Biochemist: The target is FabZ, the 3-hydroxyacyl-[acyl-carrier-protein] dehydratase from Shewanella sp.: MSNQMNTMDITEILKYLPHRYPFLLIDRVLDYTPGESLHAIKNVTINEPFFQGHFPVQPVMPGVLILEAMAQATGLLAFKTMSDDVPPPGVLYYFAGIDNARFRRVVEPGDQIHFDVKMIKERRGIGVFYGEAKVDGEVVCSAEIMCARREINQ

The starting binder is a nanobody: QLQLVESGGGLVQAGGSLRLSCTASGSADMMGWFRQGPGKEREFVASISRSGRSAYYVDSVKGRFTISRDNAKNTLYLQMNSLKSEDTAVYYCAAFVFEDDDVDFHWGKGTRVTVSS

The predicted pose of the binder on its target:
Amino acid sequence: MSNQMNTMDITEILKYLPHRYPFLLIDRVLDYTPGESLHAIKNVTINEPFFQGHFPVQPVMPGVLILEAMAQATGLLAFKTMSDDVPPPGVLYYFAGIDNARFRRVVEPGDQIHFDVKMIKERRGIGVFYGEAKVDGEVVCSAEIMCARREINQ
Amino acid sequence: QLQLVESGGGLVQAGGSLRLSCTASGSADMMGWFRQGPGKEREFVASISRSGRSAYYVDSVKGRFTISRDNAKNTLYLQMNSLKSEDTAVYYCAAFVFEDDDVDFHWGKGTRVTVSS
Repeated sequence: MSNQMNTMDITEILKYLPHRYPFLLIDRVLDYTPGESLHAIKNVTINEPFFQGHFPVQPVMPGVLILEAMAQATGLLAFKTMSDDVPPPGVLYYFAGIDNARFRRVVEPGDQIHFDVKMIKERRGIGVFYGEAKVDGEVVCSAEIMCARREINQ
Repeated sequence: QLQLVESGGGLVQAGGSLRLSCTASGSADMMGWFRQGPGKEREFVASISRSGRSAYYVDSVKGRFTISRDNAKNTLYLQMNSLKSEDTAVYYCAAFVFEDDDVDFHWGKGTRVTVSS
């Protein structure tokens, strides 16, 4: 087996995640190992829509959106673990829960967030993950995340 | 082995309400409700964090269902309002117990909810 990185650019990500502007938060996948882990990034810019009200003199990315981006990364890992091809039609993985969320540092415009997510267990369409978000190598957020599979076309 | 016992299911007219309960034999981290309708896979309904402060819902129940927990009683609740025939299913209590690099999944036996139109 080669040591090639398993990357996904935005056009590939769009095939897996149903989210669109302004809800799609993952910019790129830098590597993944099916059934194991995924490394993704988000670039945080001053042009993010959530900075309109949060806050005029000190833009800070809301913690709930860091968790949402982390959940999108877990969804990508779940899909790639199920199939390394384009997702089967009529199947979604969606954010189904979070626990033990910890926020250690604020995230501001100009930051690049690195999401490192690890699959703890997957059984019958329920995936449970541990995730960390890092800026400049330092953990800014960590959480335990659940994603659930759903069939949408009967 | 963590035991989960659901109650509160029954027959109800569309537009009506039911409150489901699930009593656990001990403490759990994340808890939730799943349901299985006739001929379907078990699907996620709602979850709640160990503290009870964060709740998540599938889109089809947002605004109608409310999940909550009472950690002193090890009891999970689901308040279901404005019930629709599509909500007919067996509802399963779930509990998740995190250990270092693992998580244990625990399920109740389920409680049946039938919504008649």

Where does it sit?

Structural biologist: On a site made mostly of strands, including target residues Y94 to D99, I120, K121, I126, V128, E144 and M146. Numbering runs sequentially along each chain, without an antibody scheme. All structures and outcomes here are computed, and none is measured in a lab.

Biochemist: Call the best design so far the template, with each variant a swap made on it. What does S47Y do?

Structural biologist: It gives a large predicted loss. Binder S47 hydrogen-bonds to the backbone of target A96, and with tyrosine the nanobody cannot be placed reliably. The likely reason is that a bulky ring does not fit where a small hydroxyl meets the strand.

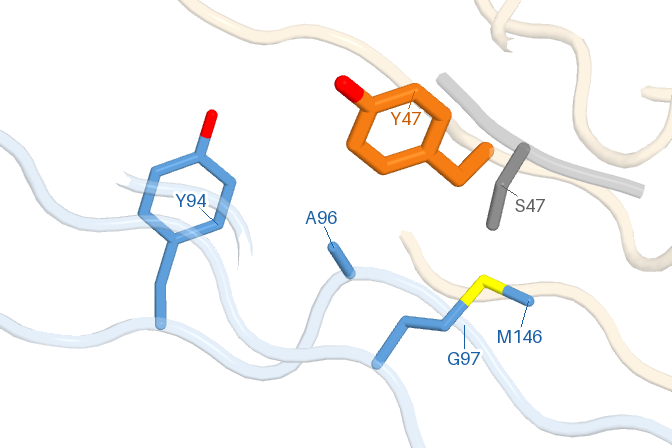
S47Y beside target Y94, A96, G97 and M146, with the old side chain gray, the new one orange and target residues blue. Only one of the repeated predictions is pictured each time, with dashes for its possible hydrogen bonds; the description keeps to bonds found in a majority of the models.

Biochemist: What about E99D in the binder?

Structural biologist: That variant underperforms in silico. Neither side chain keeps a lasting contact with the target. Elsewhere, binder Y56 gains packing against target A96, but binder M30 stops packing against target D99, and binder F34 and F44 both lose target M146. The shorter side chain may act indirectly, by reshaping its own loop.

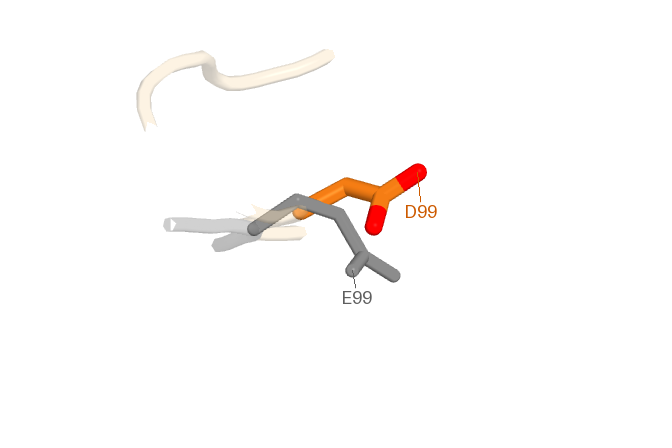
E99D in the binder, with no target residue near enough to draw.

Biochemist: How does R50K fare?

Structural biologist: It is predicted to diminish binding. Binder R50 lies against target D99, makes a backbone hydrogen bond to it, and forms salt bridges with target D99 and E144. Lysine keeps only the backbone bond, and binder F34 loses target M146. Positive charge alone seems insufficient: arginine's broad guanidinium group is probably better at spanning these carboxylates.

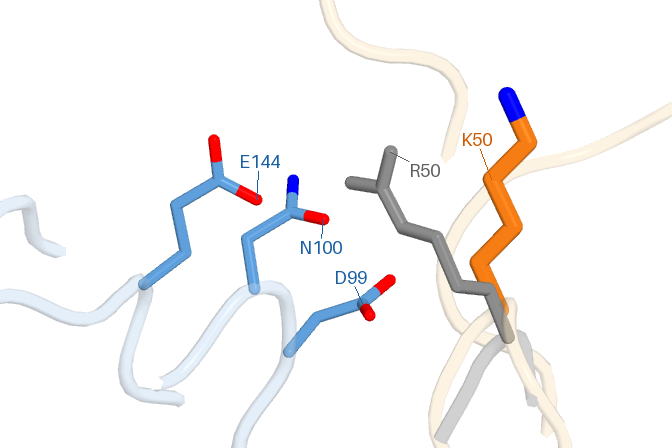
R50K with target D99, N100 and E144.

Biochemist: And D102K?

Structural biologist: The modelled interface deteriorates sharply. Binder D102 forms a salt bridge with target K121, whereas the lysine variant has no dependable docked position. Putting a positive charge beside the target's lysine plausibly turns attraction into repulsion.

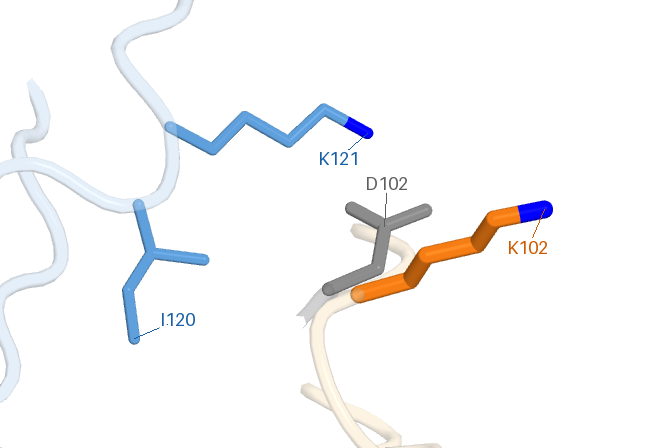
D102K next to target I120 and K121.

Biochemist: What happens with R53E?

Structural biologist: It brings a predicted gain and becomes the template. Neither arginine nor glutamate at binder position 53 touches the target consistently, so the contacts don't explain the result.

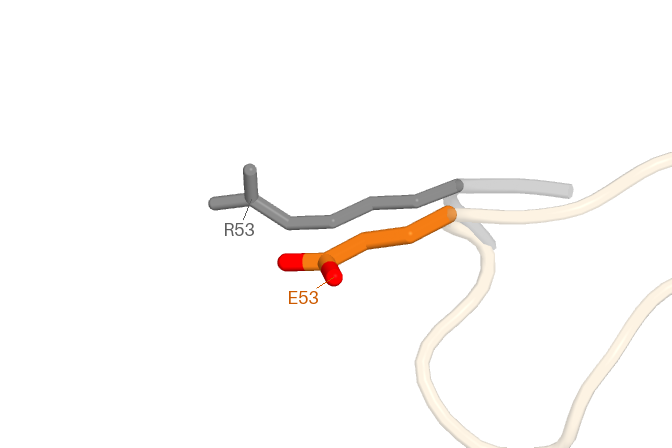
R53E in the binder, with no target residue within drawing range.

Biochemist: With R53E in place, what does D102S do?

Structural biologist: It is predicted to be very harmful. The salt bridge to target K121 goes, and serine only grazes target I120. Binder D104 pairs with that lysine instead, while binder M30 loses its backbone bond and packing with target D99, and binder F44 loses target M146. The replacement bridge may come at the cost of a poorer fit across the site.

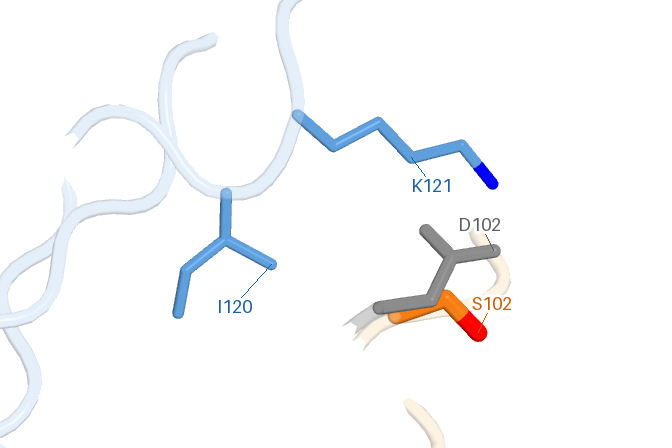
D102S alongside target I120 and K121.

Biochemist: How about S54R?

Structural biologist: Probably a predicted loss, though the call is uncertain, and the template stays. Binder S54 has no regular partner, and arginine just brushes target L67, A101 and F103. Binder E41 gains packing against target E151, but binder F44 loses target Y94 and M146, and binder R50 loses its backbone bond to target D99. Those peripheral touches seem a poor trade for central contacts.

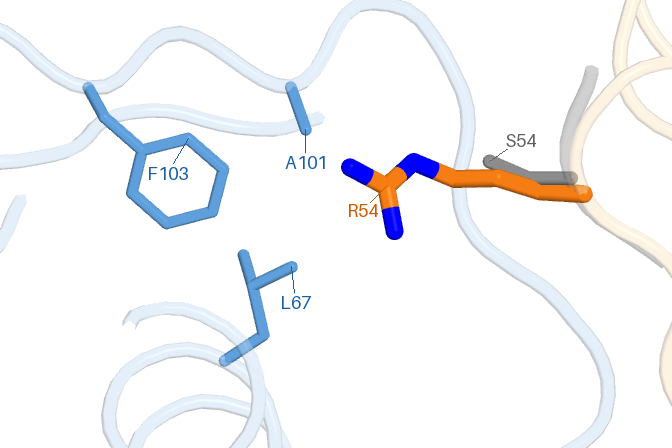
S54R with target L67, A101 and F103.

Biochemist: What is the result for V103E?

Structural biologist: It underperforms badly in silico. Binder V103 nestles against target I120, K121 and V128 and makes a backbone hydrogen bond to that lysine. With glutamate, no trustworthy arrangement of the complex emerges. Burying a carboxylate on this greasy patch would presumably cost too much lost hydration.

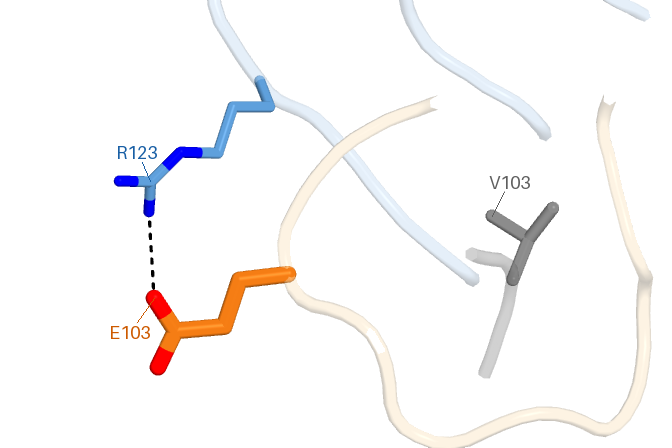
V103E near target R123, with the old binder overlaid on the new pose.

Biochemist: And M30L?

Structural biologist: The modelled interface improves, so M30L joins R53E in the template. Binder M30 rests against target G97, I98, D99 and M146. Leucine keeps the packing with target D99 and M146 and the backbone bond to D99, while giving up G97 and I98. Broader contact therefore isn't the explanation. Perhaps leucine, similarly hydrophobic but less flexible, settles into the space more readily.

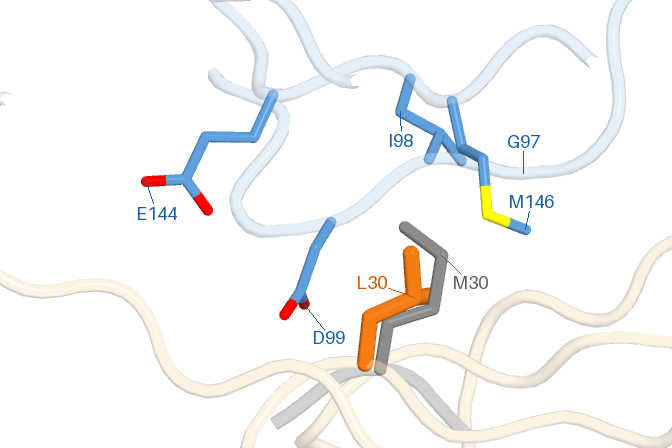
M30L among target G97, I98, D99, E144 and M146.

Biochemist: What does the binder's E99D swap do on this template?

Structural biologist: Here the predicted loss is large. Binder E99 still has no persistent target contact, yet the aspartate variant cannot be docked with confidence. Contacts offer no explanation, though losses on both templates suggest that glutamate helps support the binding loop.

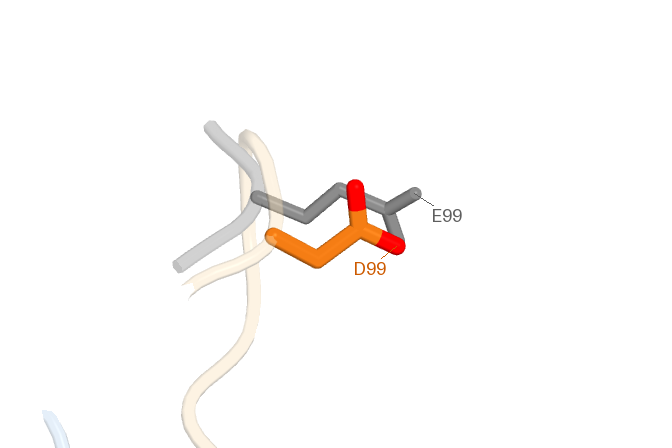
E99D in the binder, with no target residue close enough to show.

Biochemist: What about L30V?

Structural biologist: It is predicted to diminish binding greatly. Binder L30 holds its backbone bond to target D99 and packs against target D99 and M146, while valine leaves the nanobody's placement uncertain. Valine is shorter than leucine or methionine and branches right beside the backbone, so it may fall short of the target or distort that bond.

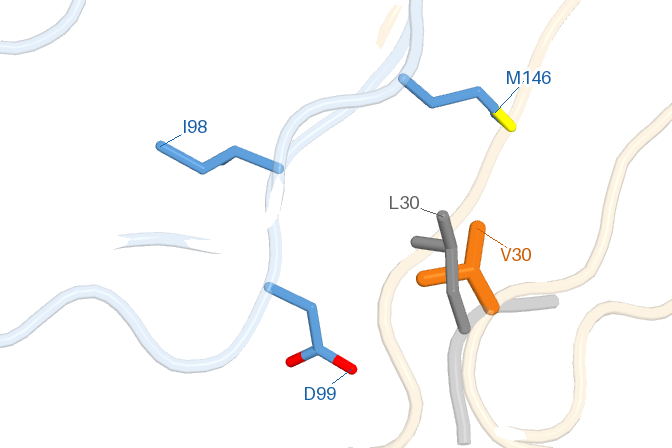
L30V beside target I98, D99 and M146.

Biochemist: How does S51D compare?

Structural biologist: It slightly outperforms the template in silico and is carried forward with R53E and M30L. Neither serine nor aspartate steadily engages the target, but binder Y56 picks up packing against target A96. A small adjustment of the loop could be responsible.

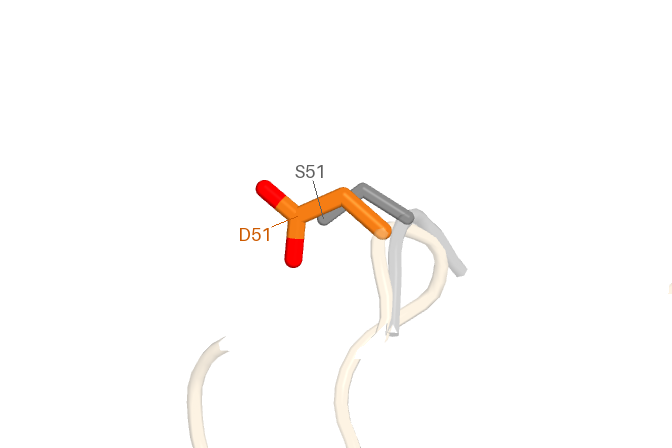
S51D in the binder, with no target residue near enough to appear.

Biochemist: And D102S on the template carrying those three swaps?

Structural biologist: Now it is predicted to be harmless, with no real gain either, so the template keeps D102. Serine again trades the salt bridge with target K121 for a glancing touch on target I120, and binder Y56 loses target I98. The earlier losses at target D99 and M146 do not recur. M30L, S51D or both may make the bridge dispensable, but no variant separates their roles in that tolerance.

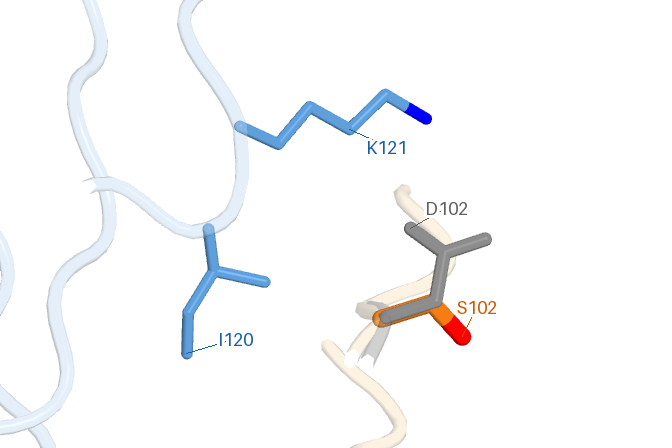
D102S with target I120 and K121.

Biochemist: What does V103D do?

Structural biologist: The modelled interface deteriorates severely. Valine's packing against target I120, K121 and V128, along with its backbone bond, gives way to a complex with no reliable geometry. Aspartate and glutamate behave alike, which suggests that this spot rejects an acidic side chain of either length.

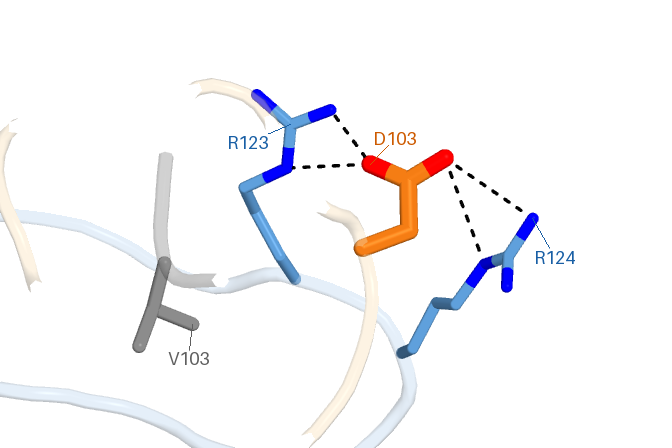
V103D near target R123 and R124, with the old binder superimposed on the new pose.

Biochemist: Which design comes out best overall?

Structural biologist: The one carrying M30L, S51D and R53E, a large predicted gain over the start with a confidently modelled interface: QLQLVESGGGLVQAGGSLRLSCTASGSADLMGWFRQGPGKEREFVASISRDGESAYYVDSVKGRFTISRDNAKNTLYLQMNSLKSEDTAVYYCAAFVFEDDDVDFHWGKGTRVTVSS

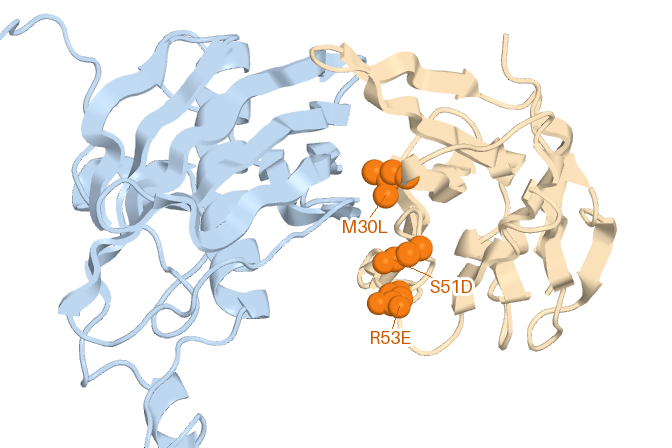
The whole final complex, with the target pale blue, the binder pale orange and the side chains changed by M30L, S51D and R53E as orange spheres.

Biochemist: So what does this target want from a binder?

Structural biologist: The predictions favor a hydrophobic face laid across the target's strands and secured by backbone hydrogen bonds. Binder L30, F34, F44 and F96 gather around target M146, and binder Y56 lies along target F95 to I98. Binder F98, V103, F105 and W107 cover the patch formed by target I120, I126 and V128. The aromatic residues are never swapped, so their importance is inferred from contacts alone.

Among the binder side chains compared, the predictions favor leucine at 30, over methionine and especially valine. They also favor a small serine at 47 against the backbone of target A96, arginine at 50 to bridge target D99 and E144, and nonpolar valine at 103. Aspartate at binder 102 suits target K121, with serine tolerated only in the best design's background. Away from direct contact, glutamate is preferred at binder 53 and 99, and aspartate slightly at 51.

They argue against giving the binder tyrosine at 47, lysine at 50 or 102, aspartate at 99, an acid at 103 and probably arginine at 54. Even a conservative swap can bring a predicted loss here, and each one needs judging on the template that will carry it.